# Mutating a nanobody against a Fibrisoma carrier domain-containing protein

The target was a carrier domain-containing protein from Fibrisoma: MTNDFDMTDSMNAPVRRMLREMGVRQEALTNEADLTLDLGLDSLDRIDLLVQLEIRYGIRIVDQEWHRLHTIRQMEYYVAEQIGRKRCLTSSLVKADIETAA

The starting nanobody, numbered sequentially along its chain: QVQLQESGGGSVQAGGSLRLSCVASGSISSIRVMDWYRQAPGKQRELVAGITARDITYYGDFVKGRFTISRDNAKNTVYLQMDSLKPEDTAVYYCAASTGGAFPGSPDYWGHGTQVTVSS

The two are predicted to dock like this:
């Protein structure tokens, strides 16, 4: 978390961006923050976050894997992995406007 | 209901230090986050620091390592140690508490505020 190169620390990282848009203050979005225990998101908030990430980034998030993630760092790594997987699968296809569909 | 009482404010020269205290009472088991906010005349209230029940701390960008939030659970007290104070830190400092949900920009409970004045 002290590594400035770690993309999970970026203020523009996917999970942080969506949480800010949902109303969580940016200052509280630390890598160690637990979405439920520290940020106060309930199960409906977590589902909404999942759906918004899928729509905004055009990725698939598996419910069973998602519910095991608790901190911002864990979720950012997972989401970054899904974005990377999608880019590999779509590298030869016409670009979709996934970033603008949210 | 939660009641919050701040203390420790006052006047200090630039470069000096102050320690603010906030004692929580009432239904304190429901508190998940305690924060310090400040408001200078003519400005909007802004976050200074926060601490969660799990001791996750966070700070406003302007703090730049000069302030430290901490907690003493035995006394139900949260502290803000303010070092290297600058005239722009002059403000009323408010203790605040939140009981749950996503942390929007508005905590559920507020103290009455304590004045901090930093002269050049």
């Amino acid at each position: 978390m002290t590594n400035d190169f770690d993309m999970t620390d970026s203020m523009n990282a996917p999970v942080r961006r969506m949480l800010r848009e949902m109303g969580v203050r940016q200052e509280a979005l630390t890598n160690e923050a637990d979405l439920t225990l520290d940020l106060g998101l309930d199960s409906l908030d977590r589902i909404d976050l999942l759906v918004q990430l899928e729509i905004r980034y055009g990725i698939r998030i598996v419910d069973q894997e998602w519910h095991r993630l608790h901190t911002i760092r864990q979720m950012e790594y997972y989401v970054a992995e899904q974005i990377g997987r999608k880019r590999c699968l779509t590298s030869s296809l016409v670009k979709a406007d996934i970033e603008t569909a949210a | 209901q939660v009641q919050l009482q701040e203390s420790g404010g006052g006047s200090v020269q630039a470069g000096g230090s102050l320690r603010l205290s906030c004692v929580a009472s009432g239904s304190i088991s429901s508190i998940r986050v305690m924060d310090w906010y400040r408001q200078a005349p003519g400005k909007q209230r802004e976050l200074v620091a926060g601490i969660t029940a799990r001791d996750i701390t966070y700070y406003g960008d302007f703090v730049k390592g000069r302030f430290t939030i901490s907690r003493d659970n035995a006394k139900n007290t949260v502290y803000l140690q303010m070092d290297s104070l600058k005239p722009e830190d002059t403000a009323v400092y408010y203790c605040a508490a939140s009981t749950g949900g996503a942390f929007p920009g508005s905590p559920d409970y507020w103290g009455h505020g304590t004045q901090v004045t930093v002269s050049s």

All structures here were computer models, and every effect on binding was predicted from them rather than measured.

## Tyr59Met and Pro107Met

We began at the edge of the interface. The nanobody's Tyr59, in CDR2, only grazed target Glu27, and Pro107, in CDR3, only grazed target Arg25. Both became methionine.

Predicted affinity was far lower than for the starting design, and the mutant had no reliable binding pose. Such faint contacts don't explain that, though either ring may have supported the nanobody's own shape.

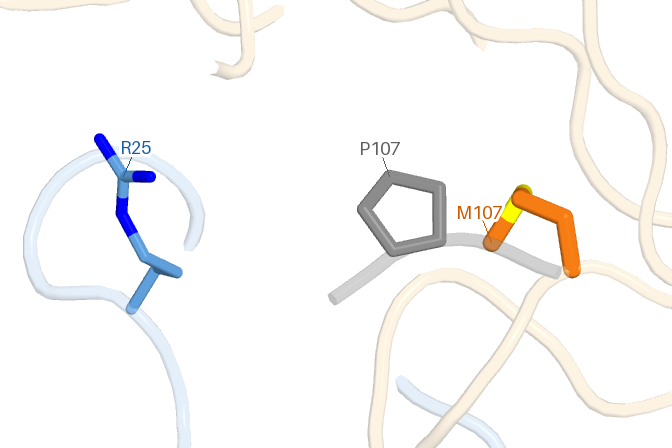
Pro107Met near target Arg25, with the old side chain gray, the new one orange and target residues blue. Throughout, dashed lines are the polar contacts of just the one model drawn; the description keeps to bonds found in a majority of the models.

## Ile56Asn and Pro107Asp

Next, Ile56 in CDR2, which lay against target Glu32 and Asp38, became asparagine. Pro107, beside target Arg25, became aspartate.

The pair was computed to be strongly unfavorable, with no convincing placement on the target. Asparagine offers less nonpolar surface than isoleucine, which may have mattered, but this mutant alone could not separate the two mutations.

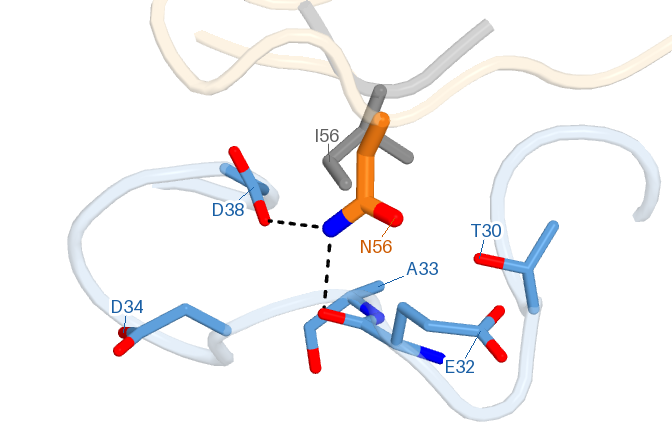
Ile56Asn with target Glu32, Asp38 and their neighbors.

## Arg54Phe and Tyr58Phe

Here two CDR2 residues became phenylalanine. Arg54 had rested on target Leu37 and formed a salt bridge with Asp38, while Tyr58 had covered target Glu27 and Ala28.

This was predicted to be very harmful, and the binding geometry became uncertain. Phenylalanine has neither arginine's charge nor tyrosine's hydroxyl, so lost polar interactions were a plausible cause.

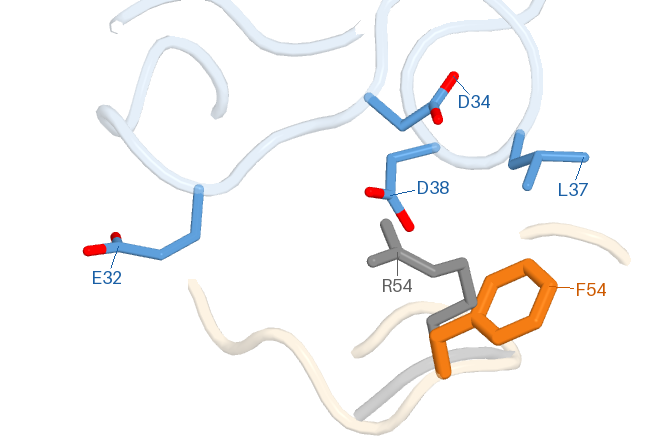
Arg54Phe, overlaid on the earlier pose, near target Leu37 and Asp38.

## Thr52Asn and Phe103Trp

Thr52 in CDR2 sat against target Asp38 and hydrogen-bonded to it. Phe103 in CDR3 made a backbone hydrogen bond with target Leu39. They became asparagine and tryptophan, respectively.

Predicted affinity was much lower, and no dependable pose emerged. Asparagine can donate a hydrogen bond too, but its different reach may have suited Asp38 poorly. The larger ring was another suspect.

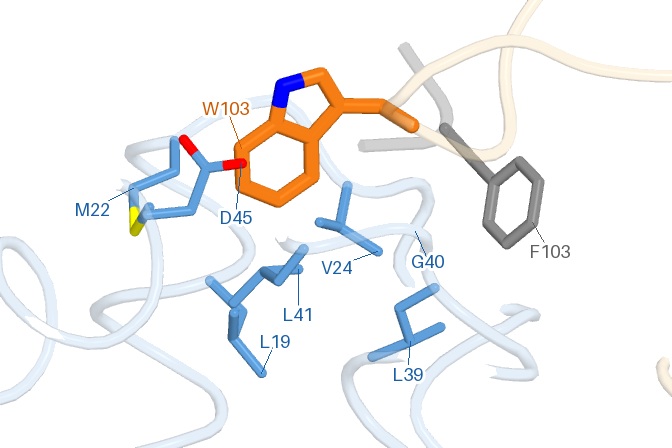
Phe103Trp among target residues including Val24, Leu39, Gly40 and Leu41.

## Thr52Val and Ala102Ser

What about valine in place of Thr52, the hydrogen-bond partner of target Asp38? It came with serine at CDR3's Ala102, which had brushed target Val24 and Leu39.

The combination was computed to be highly unfavorable, leaving the complex poorly defined. Valine keeps threonine's shape without its hydroxyl, so Asp38 may have lost a needed partner, although the serine could also have contributed.

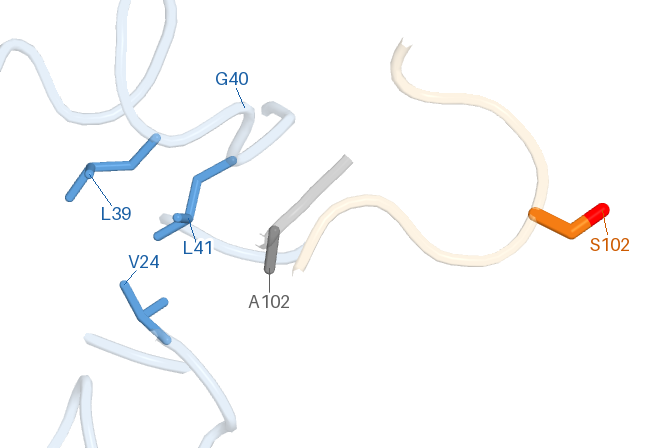
Ala102Ser, overlaid on the earlier pose, near target Val24 and Leu39.

## Val33Ala and Ile56Lys

Val33 in CDR1, in marginal contact with target Asp38, was trimmed to alanine. Ile56, lying on target Glu32 and Asp38, became lysine.

The mutant's predicted affinity was far lower, and it could not be placed with confidence. Lysine beside two acids sounds attractive, but any attraction may have been outweighed by losing compact, branched side chains.

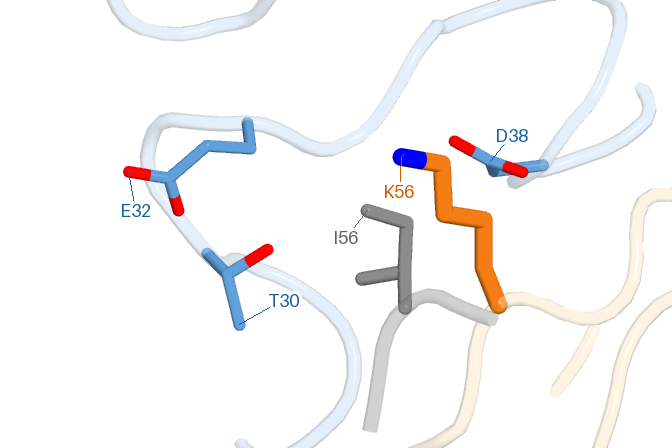
Ile56Lys with target Thr30, Glu32 and Asp38.

## Tyr58Leu and Phe103Met

This mutant replaced two aromatic rings. Tyr58, over target Glu27 and Ala28, became leucine, and Phe103, whose backbone bonded to target Leu39, became methionine.

These mutations were predicted to be severely harmful, and the starting design remained the best so far. No credible pose was found, suggesting that hydrophobic character alone could not replace a ring at one or both sites.

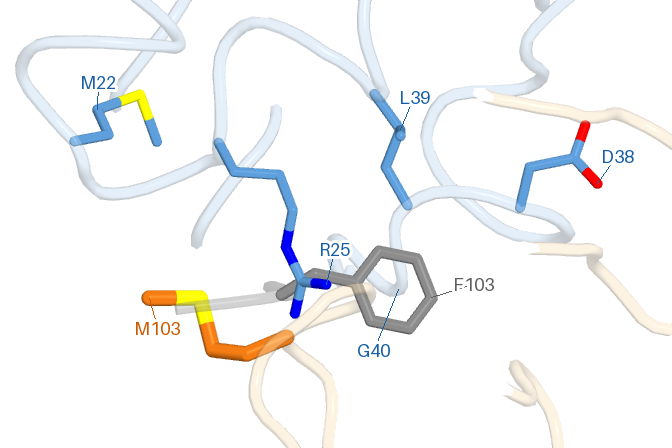
Phe103Met, overlaid on the earlier pose, near target Arg25, Leu39 and Gly40.

## Pro104Glu and Pro107Asp

Two CDR3 prolines became acids. Pro104 had been just within reach of target Gly23, and Pro107 of target Arg25.

Predicted affinity was higher, and both mutations were carried forward in the new best design so far.

Asp107 formed a salt bridge with target Arg25. Glu104 leaned on that arginine and made a backbone hydrogen bond with target Gly23, though it also came near the like-charged Glu27. The nanobody's Phe103 gave up its backbone bond to target Leu39, gained one to Arg25, and settled against Gly23 and Gly40.

The likely lesson was that acids complemented Arg25, while removing proline freed a backbone NH for bonding. Asp107 had fared badly alongside Asn56, so its effect seemed to depend on its company.

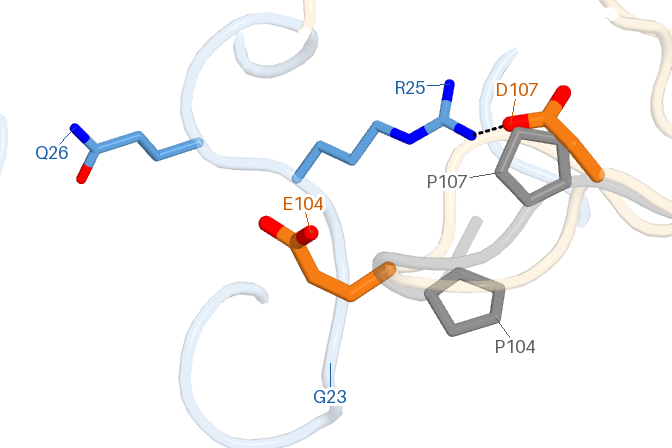
Pro104Glu and Pro107Asp with target Gly23, Arg25 and Gln26.

## Ile56Val and Tyr58Val

Back in CDR2, Ile56 still touched target Glu32 and Asp38. Tyr58 covered target Glu27 and Ala28 and now also hydrogen-bonded to Arg25. Both became valine.

Against the best design so far, this was computed to be very unfavorable, with no trustworthy pose. Position 56 lost just one carbon, whereas position 58 lost its ring and hydroxyl, making the latter the likelier cause.

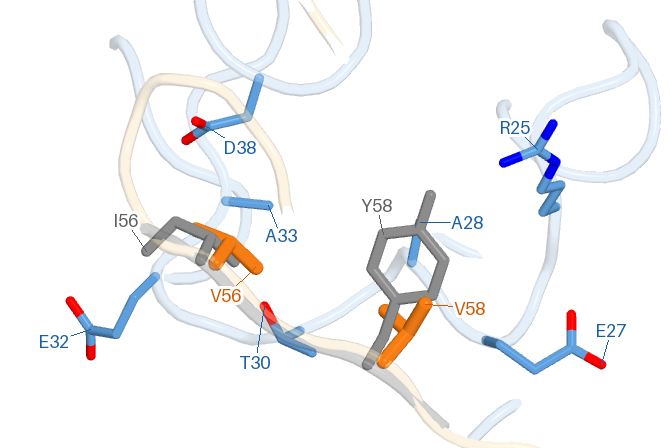
Tyr58Val and Ile56Val, overlaid on the earlier pose, near target Arg25, Glu27, Ala28, Glu32 and Asp38.

## Arg54His and Phe103Trp

Arg54, which lay on target Leu37 and paired with Asp38, became histidine. Phe103, by now against target Gly23, Val24, Gly40 and Leu41, became tryptophan.

Predicted affinity was lower, and neither mutation was kept. His54 still touched Leu37, but a hydrogen bond to Asp38 replaced the salt bridge. Trp103 retained phenylalanine's contacts, reached target Asp45 and hydrogen-bonded to the Leu39 backbone. Those additions may have failed to repay the lost charge pair. Since tryptophan could be accommodated here, suspicion for its earlier showing shifted toward Thr52Asn.

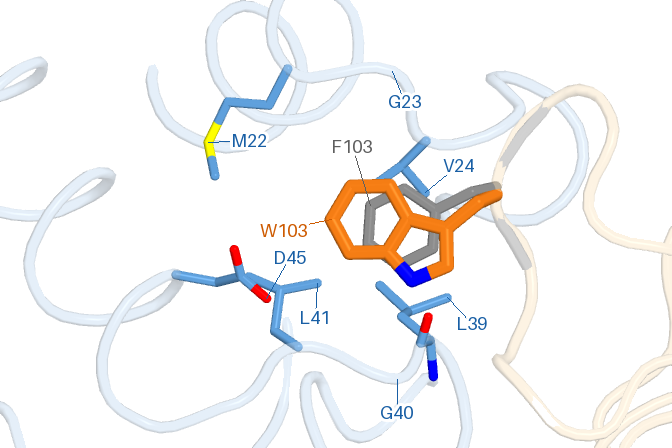
Phe103Trp with target Gly23, Val24, Leu39, Gly40, Leu41 and Asp45.

## Val33Lys and Glu104Ala

Val33, on the fringe of target Arg25 and Asp38, became lysine. Glu104, which rested on Arg25, bonded to the target's Gly23 backbone and sat near Glu27, became alanine.

The pair was predicted to be highly harmful, and the pose was no longer well defined. Alanine could keep a backbone bond but would offer Arg25 little, and lysine may have repelled that same arginine.

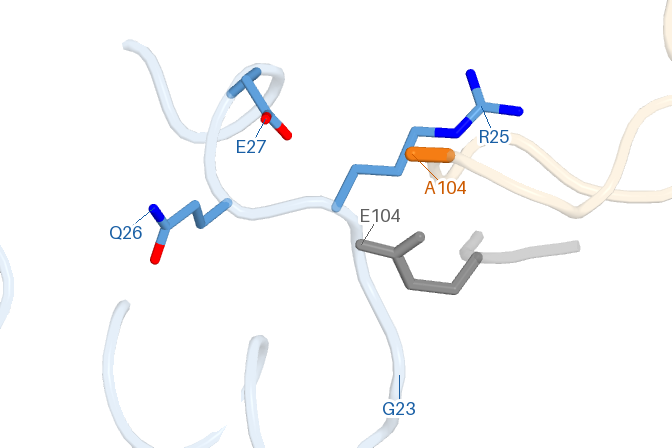
Glu104Ala, overlaid on the earlier pose, near target Gly23, Arg25 and Glu27.

## Arg32Lys and Ile56Val

Arg32 in CDR1, hydrogen-bonded to the backbone of target Thr36, became lysine. Ile56, against target Glu32 and Asp38, again became valine.

Together they were predicted to be harmless but no improvement, so the best design so far stood. Lys32 lost the hydrogen bond and only skimmed Thr36 and Gly40, while Val56 kept Asp38 but not Glu32. The lost contacts therefore looked dispensable, which pointed further to Tyr58Val as the problem in the double-valine mutant.

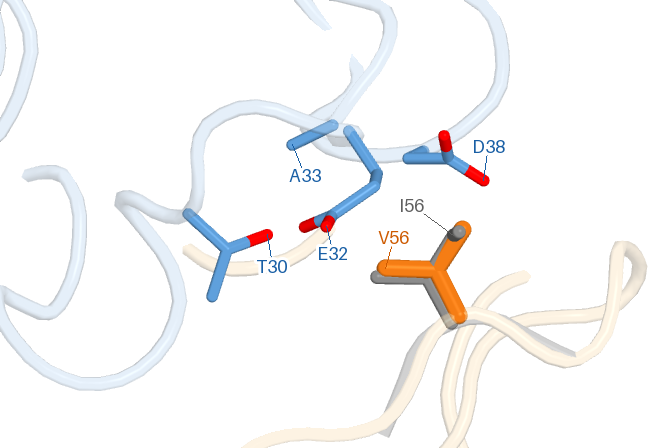
Ile56Val with target Thr30, Glu32, Ala33 and Asp38.

## Glu104Pro and Ser106Gln

Glu104, the partner of target Gly23 and Arg25, went back to proline. Nearby Ser106, in slight contact with Arg25, became glutamine.

The result was computed to be strongly unfavorable, with no settled binding mode. Proline lacks both the charge and the backbone NH of glutamate. Still, the starting design had held a pose with proline here, so Gln106 or the altered loop context probably mattered too.

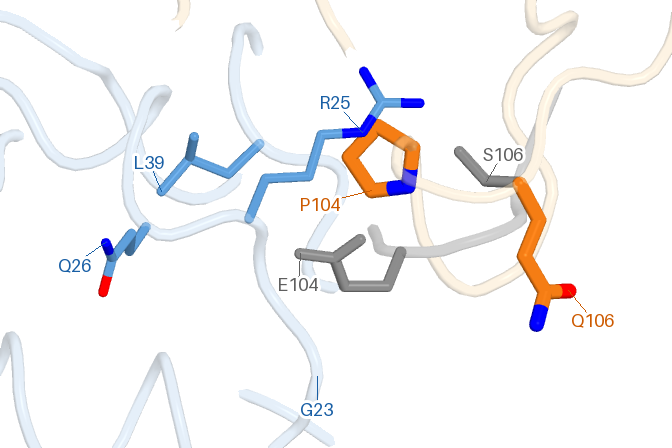
Glu104Pro and Ser106Gln, overlaid on the earlier pose, near target Gly23, Arg25 and Gln26.

## Asp35Tyr and Thr52Glu

The nanobody's Asp35, salt-bridged to target Arg25, became tyrosine. Thr52, hydrogen-bonded to target Asp38, became glutamate.

Predicted affinity fell far lower, and the modelled placement was unreliable. Either mutation could have been responsible: one took a countercharge away from Arg25, and the other set an acid where it would face Asp38.

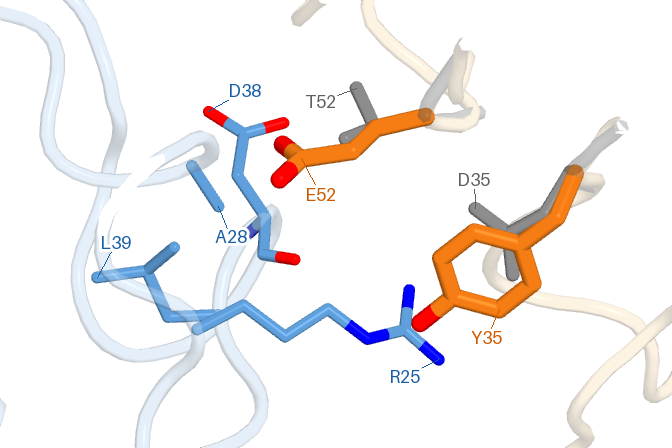
Thr52Glu and Asp35Tyr, overlaid on the earlier pose, near target Arg25 and Asp38.

## Thr57Ala and Gly100Arg

Thr57 in CDR2, which scarcely reached target Thr30, became alanine. Gly100 in CDR3, at the margin of target Leu39 and Gly40, became arginine.

This pair was computed to be favorable, and both mutations joined the best design so far. Yet the new residues touched the same neighbors just as lightly, and Phe103 lost its packing against target Gly23. The contacts did not explain the gain, and neither mutation could be credited alone.

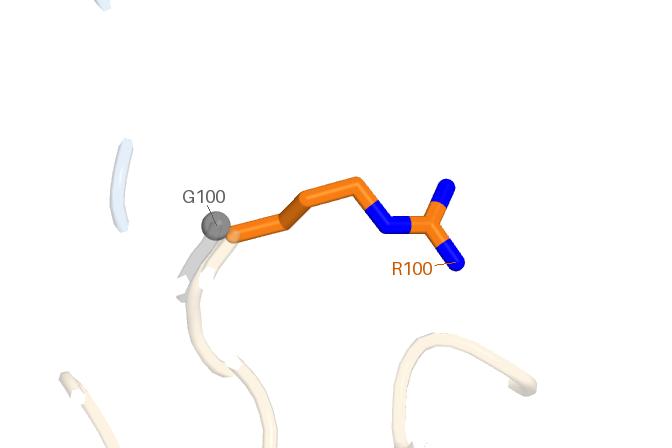
Gly100Arg, with no target residue close enough to be drawn.

## Val33Trp and Ala102Gln

Val33, still peripheral to target Arg25 and Asp38, became tryptophan. Ala102 became glutamine; by this stage it nestled against target Leu39 and made backbone hydrogen bonds with both Arg25 and Leu39.

Relative to the updated design, this was predicted to be very harmful, and no clear pose remained. Both side chains grew, so crowding was a reasonable guess.

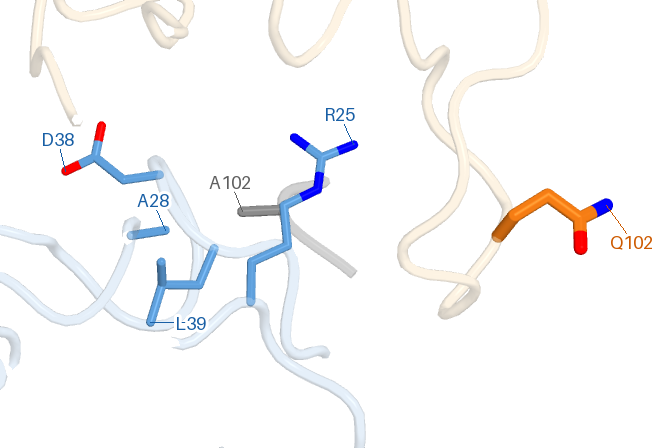
Ala102Gln, overlaid on the earlier pose, near target Arg25, Asp38 and Leu39.

## Tyr58Ile and Ala102Val

Tyr58, which bonded to target Arg25 and covered Glu27 and Ala28, became isoleucine. Ala102, held between target Arg25 and Leu39, became valine.

The mutations were computed to be highly unfavorable, and the mutant lacked a convincing pose. Isoleucine could not supply tyrosine's ring or hydroxyl, and valine's branch may have obstructed the close approach of the backbones.

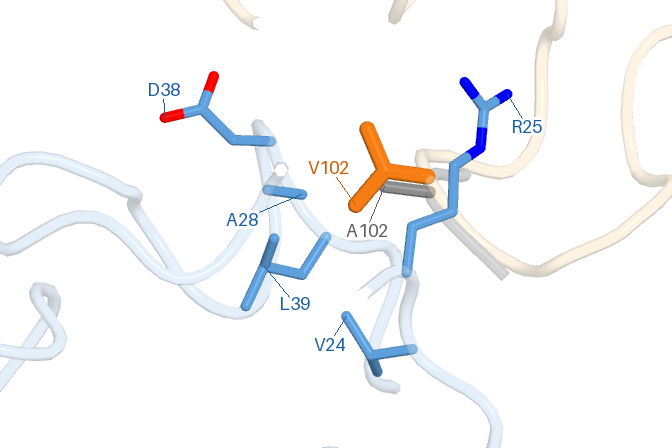
Ala102Val with target Val24, Arg25, Ala28, Asp38 and Leu39.

## Gly101Arg and Phe103Ile

Gly101 in CDR3, which grazed target Leu39 and Gly40, became arginine. Phe103, lying on target Val24, Gly40 and Leu41 with a backbone bond to Arg25, became isoleucine.

Predicted affinity was much lower, with the pose in doubt. The loop may have needed glycine's flexibility, the ring's broad surface, or both.

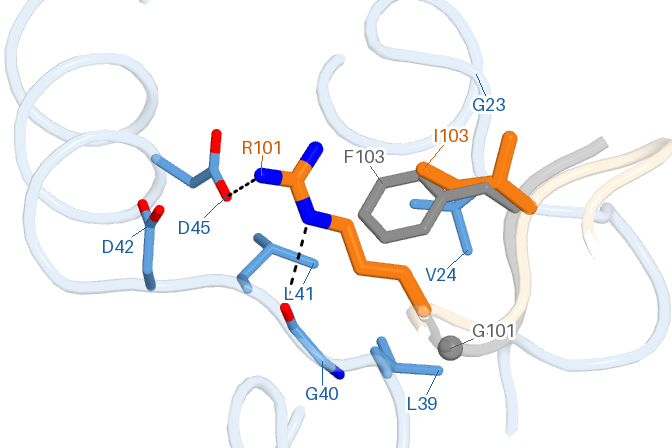
Phe103Ile and Gly101Arg near target Val24, Leu39, Gly40 and Leu41.

## Gly101Arg and Phe103Met

Gly101, beside target Leu39 and Gly40, again became arginine, while Phe103, on target Val24, Gly40 and Leu41, became methionine.

This too was predicted to be severely harmful, without a dependable pose. A more flexible side chain at 103 brought no rescue, but because both mutants shared Arg101, the ring's importance remained an inference.

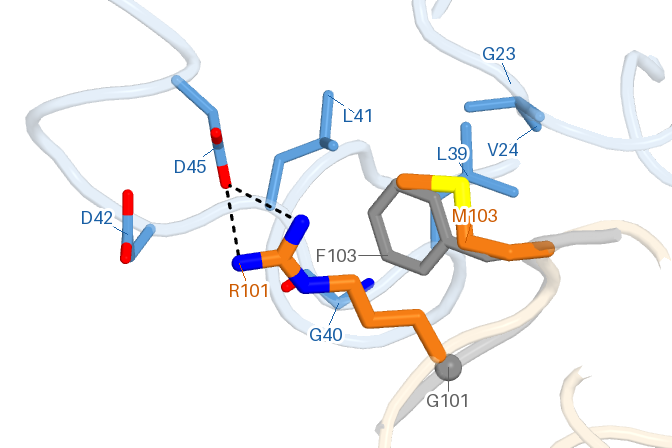
Phe103Met and Gly101Arg near target Val24, Leu39, Gly40 and Leu41.

## The design with Thr57Ala, Gly100Arg, Pro104Glu and Pro107Asp

The best design overall carried these four mutations. Its predicted affinity was far higher than at the start, although its modelled interface was only moderately confident.

Its sequence was: QVQLQESGGGSVQAGGSLRLSCVASGSISSIRVMDWYRQAPGKQRELVAGITARDIAYYGDFVKGRFTISRDNAKNTVYLQMDSLKPEDTAVYYCAASTRGAFEGSDDYWGHGTQVTVSS

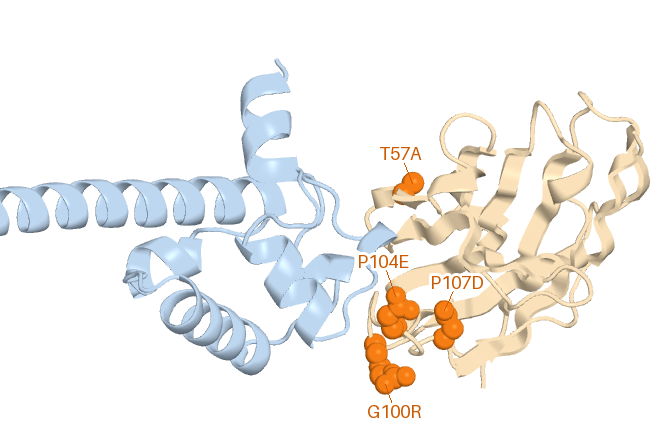
The whole final complex, with the target pale blue, the nanobody pale orange and the side chains that differ from the start as orange spheres.

## What the target wanted from a binder

The predictions favored surrounding target Arg25 with acidic and hydrogen-bonding partners. The nanobody's Asp35 and Asp107 supplied salt bridges, Tyr37 and Tyr58 supplied hydrogen bonds, and Glu104 lay alongside. Tyr58 and framework Leu47 also covered target Glu27.

At target Asp38, they favored a small hydroxyl-bearing residue at nanobody position 52, a positive arginine at 54, and a branched hydrophobic residue, isoleucine or valine, at 56. Position 32 appeared to accept either arginine or lysine.

In CDR3, they favored a backbone able to bond with target Gly23, Arg25 and Leu39. That went with glycine at 101, a small alanine at 102, phenylalanine at 103 against target Val24, Gly40 and Leu41, and glutamate at 104. Ala57 and Arg100 were favored as a pair, for no evident reason.

The changes to avoid, by these predictions, were replacing Thr52 or Tyr58, removing charges facing target Arg25 or Asp38, enlarging positions 101 or 102, and putting a non-aromatic residue at 103. Every mutant that altered Val33 also fared poorly. Because mutations always came in pairs, each of these single-position preferences remained an inference.